Side-chain swaps in a nanobody designed against an XRE family transcriptional regulator

The target was an XRE family transcriptional regulator from Nevskiaceae.

Target sequence: MPRSRKSRYADEYRVLLELLADARIASGITQVELSKKTGTSQGMLSKIERGVVRIDMADLLDYIDGIGADPIAFMTSYLKAIGWKPSGKKRKS

Starting nanobody, numbered sequentially along the chain: QVQLVESGGALVQPGGSLRLSCAASGFSVSTEIMRWYRQAPGKEREWVAGMSGPVGIPSYEDSVKGRFTISRDDARNTVYLQMNSLKPEDTAVYYCNVKMSRSYWGQGTQVTVSS

Co-folded model of the target and the binder:
Amino acid sequence: MPRSRKSRYADEYRVLLELLADARIASGITQVELSKKTGTSQGMLSKIERGVVRIDMADLLDYIDGIGADPIAFMTSYLKAIGWKPSGKKRKS
Amino acid sequence: QVQLVESGGALVQPGGSLRLSCAASGFSVSTEIMRWYRQAPGKEREWVAGMSGPVGIPSYEDSVKGRFTISRDDARNTVYLQMNSLKPEDTAVYYCNVKMSRSYWGQGTQVTVSS
Repeated sequence: MPRSRKSRYADEYRVLLELLADARIASGITQVELSKKTGTSQGMLSKIERGVVRIDMADLLDYIDGIGADPIAFMTSYLKAIGWKPSGKKRKS
Repeated sequence: QVQLVESGGALVQPGGSLRLSCAASGFSVSTEIMRWYRQAPGKEREWVAGMSGPVGIPSYEDSVKGRFTISRDDARNTVYLQMNSLKPEDTAVYYCNVKMSRSYWGQGTQVTVSS
């Protein structure tokens, strides 16, 4: 088998984490500063960025907002980075 | 050799617009983290806007959201800052920055917003 569903999900999740960390670094905001803006502890943000703890959607939106990025633009970039395509077969079946 | 040259700073009235340019050499803007900072007289240099590496996700400091837009032209190797609805508190020297193994800075361009 080329790749299992779990393996593909792990690759796509790693891309998410890379984009988050790159965006925070681009913002010039430290994990400590972001923790003050979001209410998520610095230690937890570190674990999230390293992939030790998974980020849920609400925390993801708070992270993106806290670094001054637009959540819609971020998600568009993420979908592009993982090569996501809507299924043509789903639109009528 | 890494170089950043800012241009486009001017004197404008409140509510006006300016576009700053940062011409880069010695690296590709399409692969590096690019930022704009500003420094007003008597204040510390503060982050204004940034663009993440190859994917190019923009981010903004709270007071400029909705008024400023960072963008880049990979073919011209140039980063821009479009500044709309300018306020007197936007008066500062604006610096372009690239974050690589270390940070590199331009010389800055003066933006003055005064009636």

All structures and binding effects described here were predicted by computation, and none was measured.

In trial 1, putting p.Pro58Tyr/p.Ser59Asp into the binder lowered its predicted affinity, so the starting design remained the reference. In the binder's CDR2, Ser59 had rested against the target's loop residues Gly68 and Ala69, which Pro58 only grazed. The variant could not be placed on the target with confidence. Burying a charge against that uncharged loop may have been costly, although the tyrosine could also have contributed.

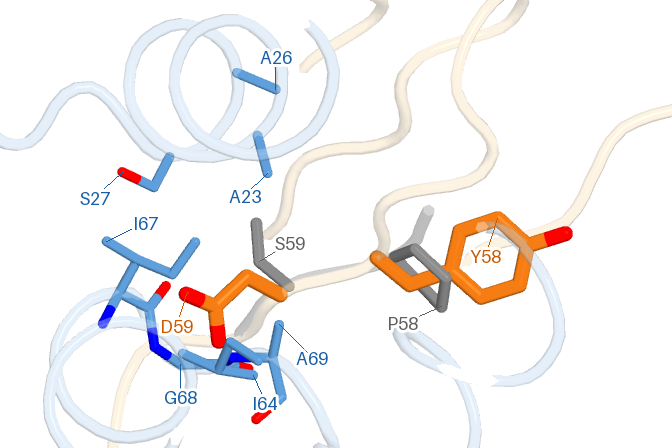
The p.Pro58Tyr/p.Ser59Asp variant is overlaid on the reference pose near target Ser27, Gly68 and Ala69, with old side chains gray, new ones orange and target residues blue. In every panel, a dashed line is a polar contact in that particular model; the text counts only contacts that most of the models share.

Against the target, the p.Val55Ile/p.Ile57Thr variant of trial 2 was predicted to perform worse than the reference. These CDR2 positions had covered a largely nonpolar helical surface, Val55 meeting the target's Leu19 and Ser77, and Ile57 its Phe74 and Ser77. No reliable complex emerged. The smaller, more polar threonine may have covered that surface poorly.

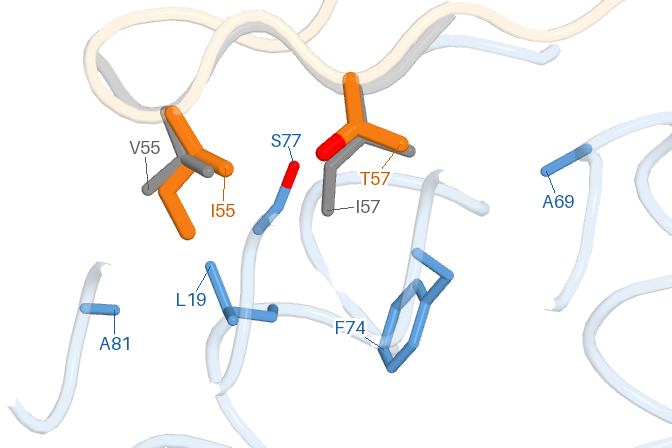
The p.Val55Ile/p.Ile57Thr variant is overlaid on the reference pose near target Leu19, Phe74 and Ser77.

Following p.Ile33Arg/p.Pro58Tyr in trial 3, modelled binding was weaker. Ile33, in CDR1, had lain against the target's Ile25 and Ala26, whereas Pro58 made little contact. The variant's position was uncertain. A long, charged arginine would plausibly fit this small hydrophobic patch badly, though Tyr58 was again a possible cause.

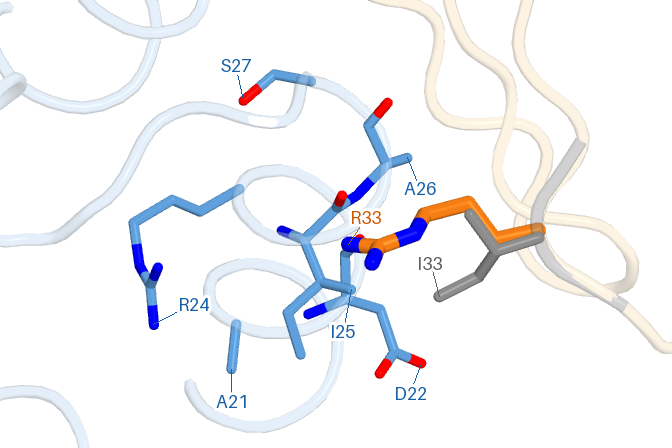
The p.Ile33Arg swap is overlaid on the reference pose near target Asp22, Ile25 and Ala26.

In trial 4, introducing p.Arg35Leu/p.Val55Tyr/p.Pro58Tyr reduced predicted affinity. Arg35, in CDR1, had hydrogen-bonded to the backbone of target Ile25 and leaned on Ala26, and a leucine side chain cannot form such a bond. With no dependable model of the complex, that loss could not be separated from the effects of the two tyrosines.

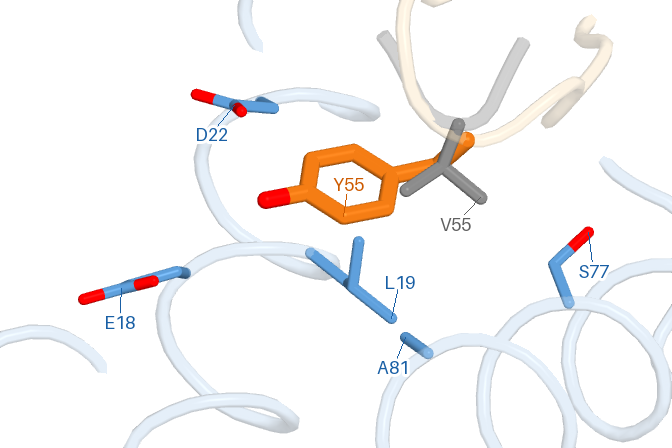
The p.Val55Tyr swap is overlaid on the reference pose near target Glu18, Leu19 and Asp22.

The p.Gly53Ala/p.Pro54Arg variant of trial 5 performed better in the predictions and became the reference. Neither CDR2 position had touched the target consistently, and Ala53 still did not. Arg54, however, formed a salt bridge with Asp22 on a target helix, while the binder's Val55 lost contact with Ser77. The new charge pair was the likeliest source of the gain, although exchanging a glycine and a proline could also have reshaped the loop.

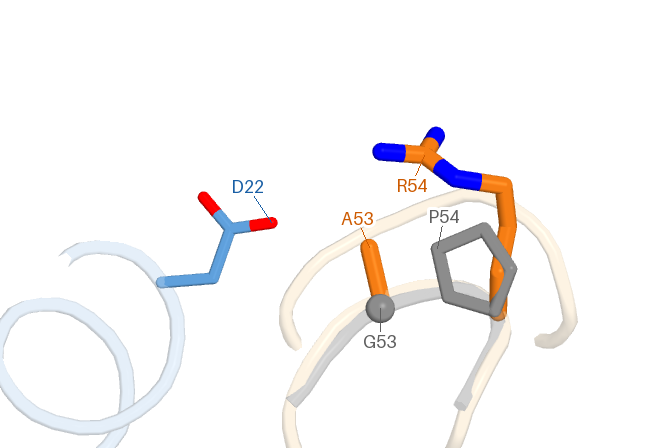
The p.Gly53Ala/p.Pro54Arg swaps are shown with target Asp22.

After p.Arg35Tyr/p.Ser52Pro/p.Ser59Asp in trial 6, the binder was expected to bind much more weakly, and the reference was kept. The swaps replaced the arginine bonded to the target's Ile25 backbone and the CDR2 serines lying against its Asp22 and its Gly68 and Ala69. No binding mode was established. Proline's backbone constraint, aspartate's charge or the missing arginine could each have been responsible.

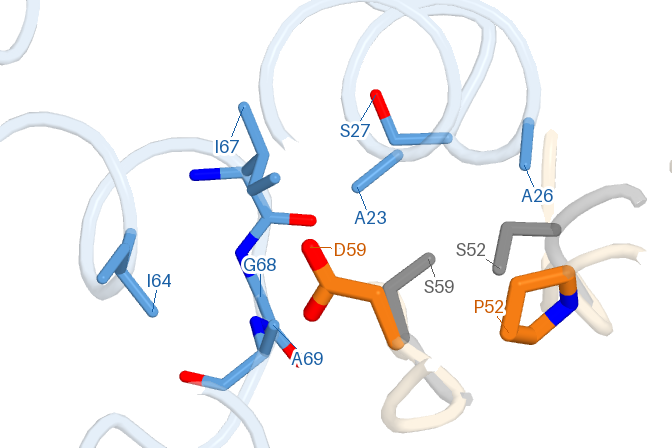
The p.Ser52Pro/p.Ser59Asp swaps are overlaid on the reference pose near target Ser27, Gly68 and Ala69.

With p.Arg35Tyr/p.Ile57Leu in trial 7, predicted affinity fell sharply. Ile57 had been nestled among the target's Leu19, Phe74 and Ser77, and leucine preserved its size and hydrophobicity while changing its branching. The model gave no trustworthy placement. Suspicion fell mainly on the more drastic swap, since a rigid tyrosine might not reproduce the bond from Arg35 to the target backbone.

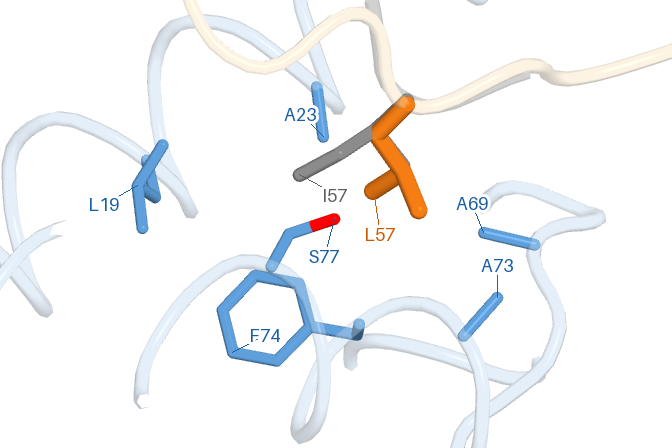
The p.Ile57Leu swap is shown with target Leu19, Phe74 and Ser77.

In trial 8, the p.Ile57Phe/p.Pro58Ile/p.Lys99Ala variant was predicted to outperform the reference and replaced it. Whereas Ile57 had faced the target's Leu19, Phe74 and Ser77, Phe57 lay across Ala23, Ala26, Ser27 and Ala69. Such short side chains probably left room for a flat ring. Ile58 made no persistent contact, and position 99 in CDR3 only brushed target Ile25 before and after, so the phenylalanine was the most plausible contributor, though it was not tested alone.

Neighbouring contacts shifted too. The binder's Ser59 moved from target Gly68 and Ala69 to Ser27, Ile33 gained contact with Asp22 as Ser52 lost it, and Arg35 settled against Ile25.

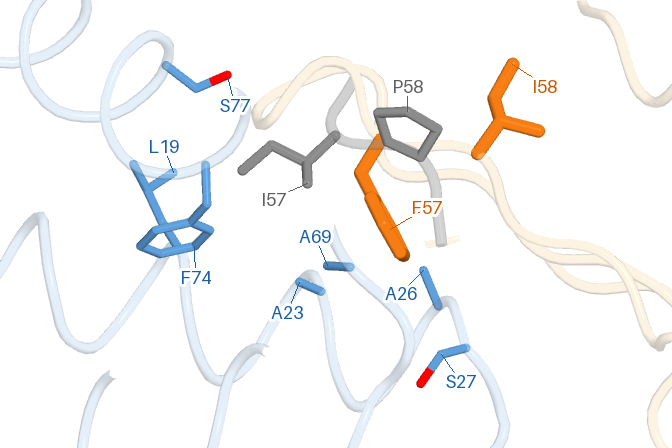
The p.Ile57Phe/p.Pro58Ile swaps are shown with target Ala23, Ala26, Ser27 and Ala69.

Following p.Ile33Val/p.Val55Trp in trial 9, modelled binding was much stronger, and this variant became the reference. Val33 kept the contacts of Ile33 with target Asp22, Ile25 and Ala26. Val55 had reached only the target's Leu19 and Asp22, but Trp55 spread over Val15, Glu18, Leu19, Asp22 and Ala81 and hydrogen-bonded to Asp22. An indole can cover a broad nonpolar surface while offering its NH to a carboxylate, which probably explained much of the gain, although the valine may have helped.

Elsewhere in the binder, Ser52 regained contact with target Asp22 and hydrogen-bonded to it, the Gly56 backbone bonded to Ser77, and Phe57 lost touch with Ser27.

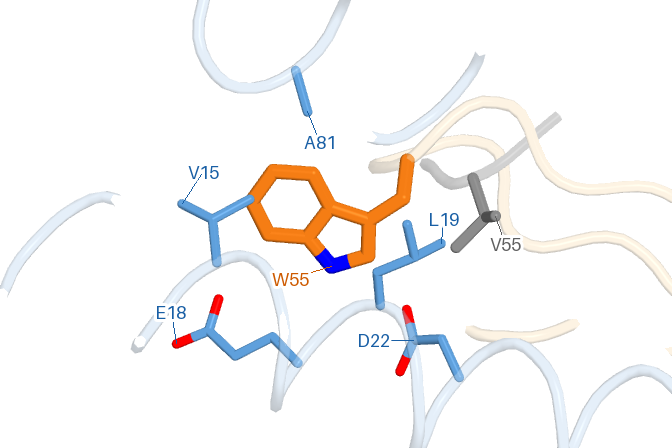
The p.Val55Trp swap is shown with target Val15, Glu18, Leu19, Asp22 and Ala81.

In trial 10, putting p.Ser52Thr/p.Phe57Tyr into the binder greatly lowered predicted affinity, leaving the reference unchanged. Thr52 still touched target Asp22 but lacked the serine's hydrogen bond. Tyr57 kept the target's Ala23 and Ala69 and bonded to the Ile67 backbone, yet lost Ala26. The binder's Trp55 also lost its packing against Glu18 and Asp22, and Gly56 its bond to Ser77. Two small additions, a methyl and a hydroxyl, had apparently displaced a closely fitted loop.

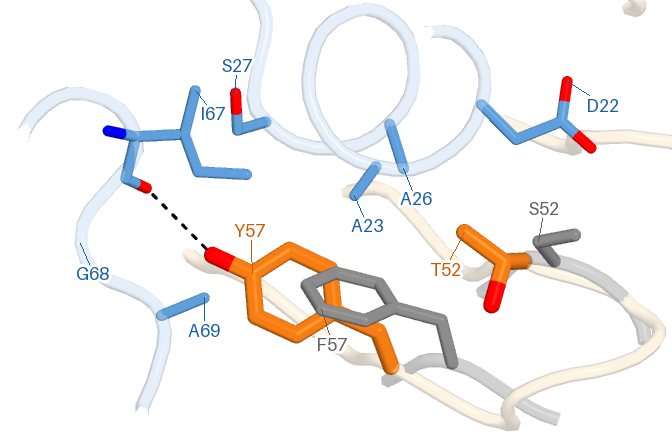
The p.Ser52Thr/p.Phe57Tyr swaps are shown with target Asp22, Ala26, Ile67 and Ala69.

Against the target, the p.Ser52Asn/p.Phe57Trp/p.Ser59Glu variant of trial 11 fared far worse in the calculations. In the reference, Ser52 and Ser59 hydrogen-bonded to the target's Asp22 and Ser27, respectively, and Phe57 covered its three alanines. The variant had no well-defined placement. All three replacements were larger, which suggested crowding, and the glutamate also brought an unpartnered charge.

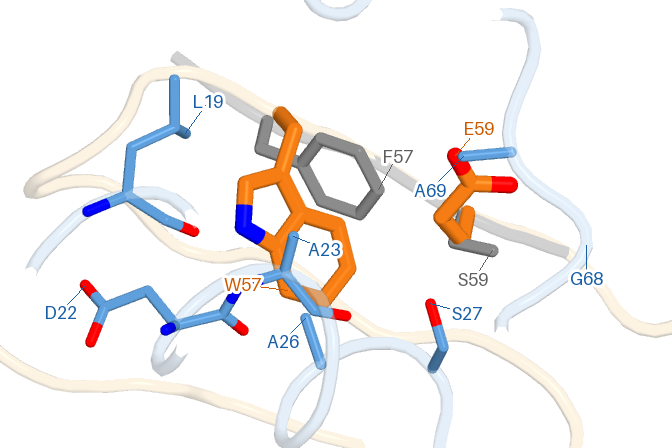
The p.Phe57Trp/p.Ser59Glu swaps are overlaid on the reference pose near target Ala23, Ala26, Ser27 and Ala69.

After p.Ser52Arg/p.Trp55Asn/p.Gly56Gln in trial 12, expected binding was far weaker. These swaps removed both side chains that hydrogen-bonded to target Asp22, and the glycine whose backbone bonded to Ser77. The complex could not be modelled reliably. Asparagine offered little of the indole's nonpolar surface, and arginine, despite complementing the aspartate's charge, may have been too large for position 52.

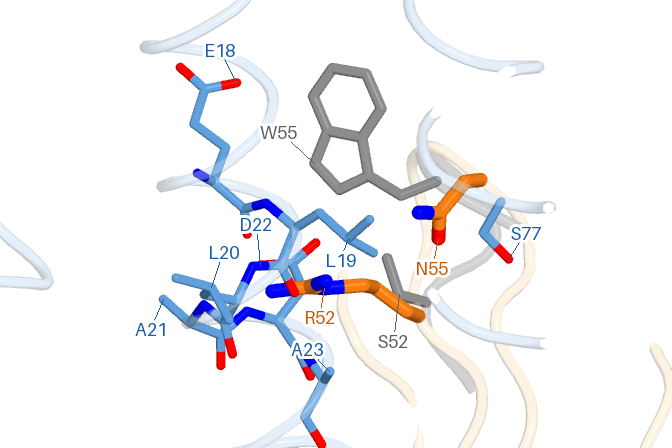
The p.Ser52Arg/p.Trp55Asn swaps are overlaid on the reference pose near target Glu18, Leu19 and Asp22.

Introducing p.Val33Glu/p.Gly50Ser/p.Phe57Leu in trial 13 caused a large drop in predicted affinity. Val33 had sat against the target's Asp22, Ile25 and Ala26, and Gly50, in CDR2, had skimmed Ala26. The variant's orientation was unresolved. A glutamate beside Asp22 could have been repelled, while leucine lacked the flat face that Phe57 presented to the target's alanines.

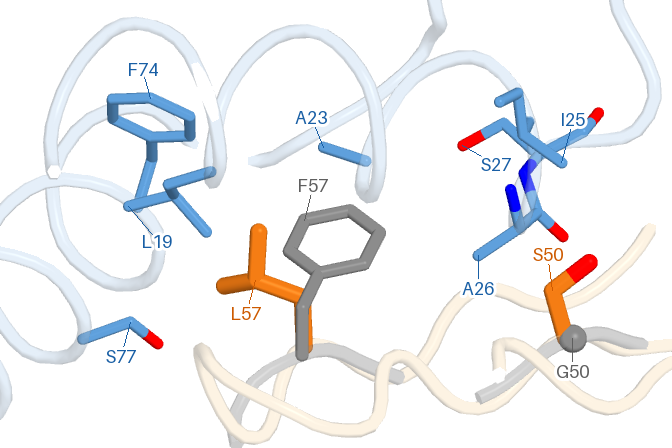
The p.Gly50Ser/p.Phe57Leu swaps are overlaid on the reference pose near target Ala23, Ala26 and Ser27.

The p.Gly50Glu/p.Ala99Leu variant of trial 14 was computed to perform far worse than the reference. Gly50 and Ala99 had made only glancing contact with the target's Ala26 and Ile25, respectively, yet no credible complex remained. The old contacts did not explain so large an effect, though these positions may have had little room for bigger side chains.

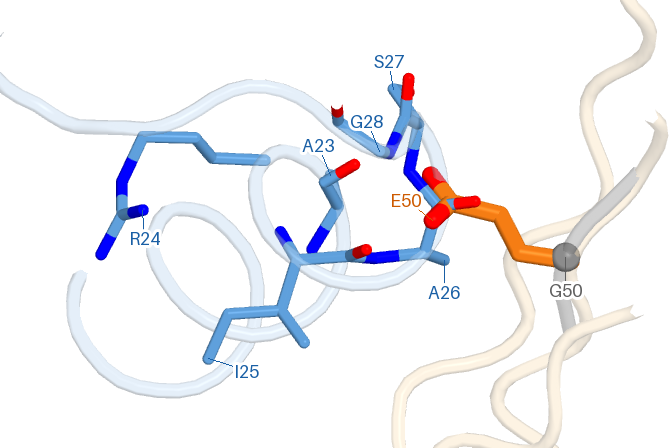
The p.Gly50Glu swap is overlaid on the reference pose near target Ile25, Ala26 and Ser27.

Following p.Val33Ile/p.Arg54Leu/p.Trp55Thr in trial 15, predicted binding was much weaker, with no convincing placement on the target. Isoleucine had been accommodated at position 33 in earlier references, which pointed toward the other swaps. Leucine could not maintain the salt bridge to target Asp22, and threonine was too short to span Val15, Leu19 and Ala81 as the tryptophan had.

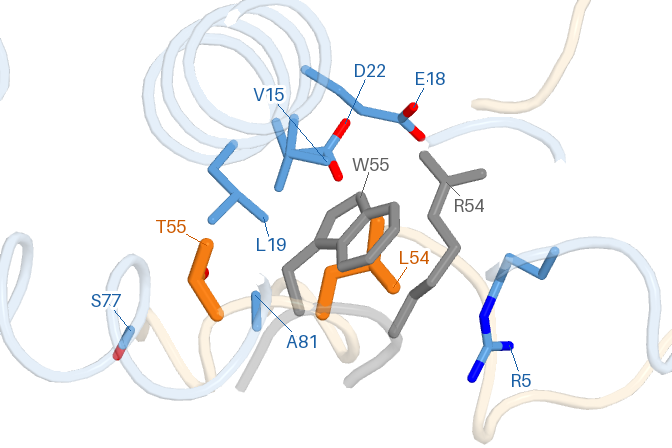
The p.Arg54Leu/p.Trp55Thr swaps are shown with target Val15, Leu19, Asp22 and Ala81.

In trial 16, putting p.Arg35Phe/p.Arg54Asn into the binder sharply reduced its modelled affinity and left its position in doubt. Phenylalanine had no side-chain donor for the target's Ile25 backbone, and the shorter, neutral asparagine could not form a salt bridge with Asp22. Losing both polar anchors, and two positive charges near an acidic patch, was a plausible explanation.

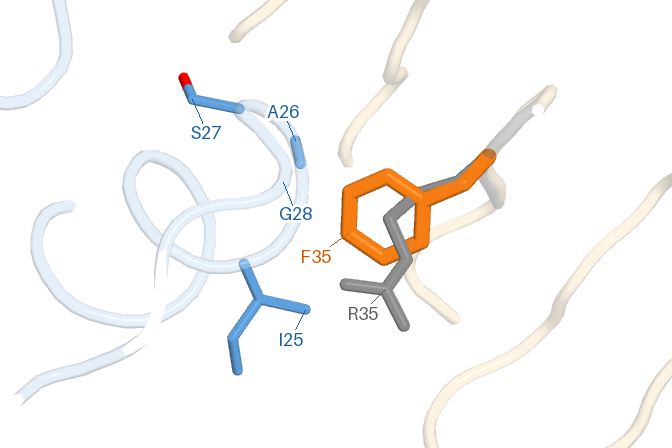
The p.Arg35Phe swap is overlaid on the reference pose near target Ile25, Ala26 and Ser27.

Against the target, the p.Arg35Phe/p.Arg54Met/p.Gly56Leu variant of trial 17 did far worse in the predictions. The same two arginines were removed, and no dependable structure resulted. Methionine offered length but no charge for target Asp22. Leucine at position 56 may also have hindered the backbone's close approach to target Ser77.

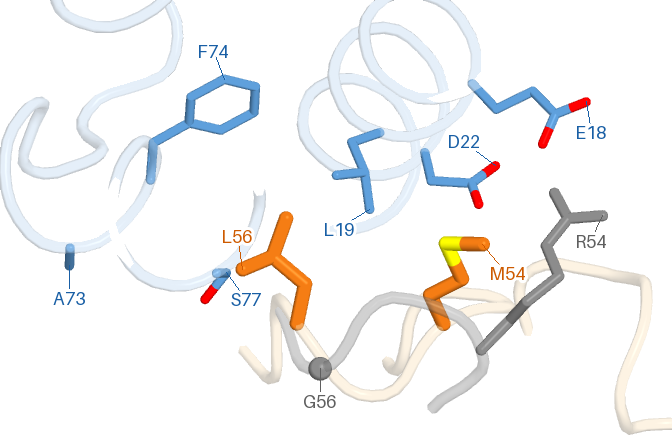
The p.Arg54Met/p.Gly56Leu swaps are shown with target Asp22, Phe74 and Ser77.

After p.Arg35Lys/p.Gly56Phe/p.Phe57Pro in trial 18, the binder was expected to bind far more weakly, and its placement was again uncertain. Lysine kept the charge of Arg35 but perhaps not its hydrogen-bonding geometry at target Ile25. The other swaps put bulk at the glycine bonded to target Ser77 and removed the ring lying over Ala23, Ala26 and Ala69, so lysine's own effect remained unknown.

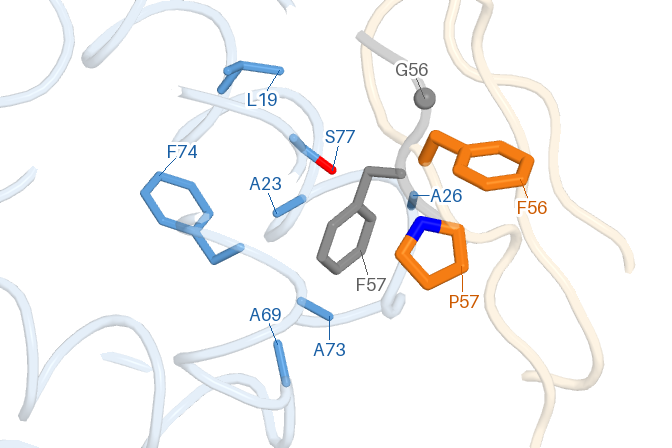
The p.Gly56Phe/p.Phe57Pro swaps are shown with target Ala23, Ala26, Ala69 and Ser77.

With p.Arg54Leu/p.Phe57Tyr in trial 19, predicted affinity fell steeply. Leu54 had no lasting target contact in place of the salt bridge, and Tyr57 again exchanged target Ala26 for a bond to the Ile67 backbone. The binder's Ser52 lost its hydrogen bond to Asp22, while Trp55 slid from Val15 and Glu18 toward Ala23, Ala73 and Phe74. As in trial 10, the extra bond did not appear to compensate for a shifted loop.

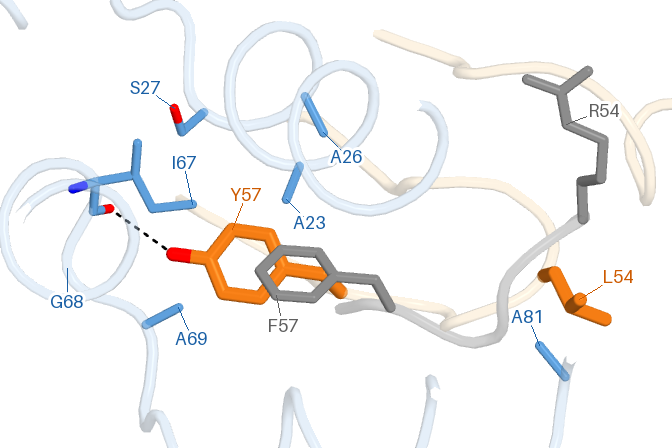
The p.Arg54Leu/p.Phe57Tyr swaps are shown with target Ala23, Ala26, Ile67 and Ala69.

The best design overall was that of trial 9, which carried p.Ile33Val/p.Gly53Ala/p.Pro54Arg/p.Val55Trp/p.Ile57Phe/p.Pro58Ile/p.Lys99Ala. Its interface was modelled with confidence, and it was predicted to bind far better than the starting nanobody.

Final sequence: QVQLVESGGALVQPGGSLRLSCAASGFSVSTEVMRWYRQAPGKEREWVAGMSARWGFISYEDSVKGRFTISRDDARNTVYLQMNSLKPEDTAVYYCNVAMSRSYWGQGTQVTVSS

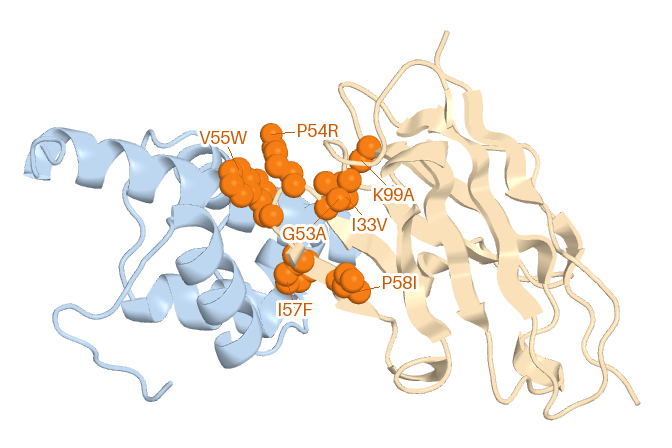
The whole final complex is shown with the target pale blue, the binder pale orange and side chains differing from the start as orange spheres.

The predictions favored a binder whose CDR2 fitted closely along the target's helical surface from Val15 to Ser27. They favored surrounding target Asp22 with a positive charge from Arg54 and hydrogen bonds from Ser52 and Trp55. The nonpolar surfaces suited two aromatic side chains, tryptophan at position 55 over the target's Val15, Leu19 and Ala81, and phenylalanine at 57 over Ala23, Ala26 and Ala69. Between them, Gly56 offered its backbone to target Ser77. Around the target's Ile25 to Gly28, the preferred binder residues were a compact hydrophobic Val33, Arg35 and framework Trp47 as donors to the backbone, and a small polar Ser59 bonded to Ser27.

Because swaps always came in combination, the cautions were inferences. The predictions disfavored variants that replaced Arg35, Arg54 or Trp55, put charge at positions 33, 50 or 59, enlarged Gly50, Ser52 or Gly56, or exchanged Phe57 for another residue, even tyrosine.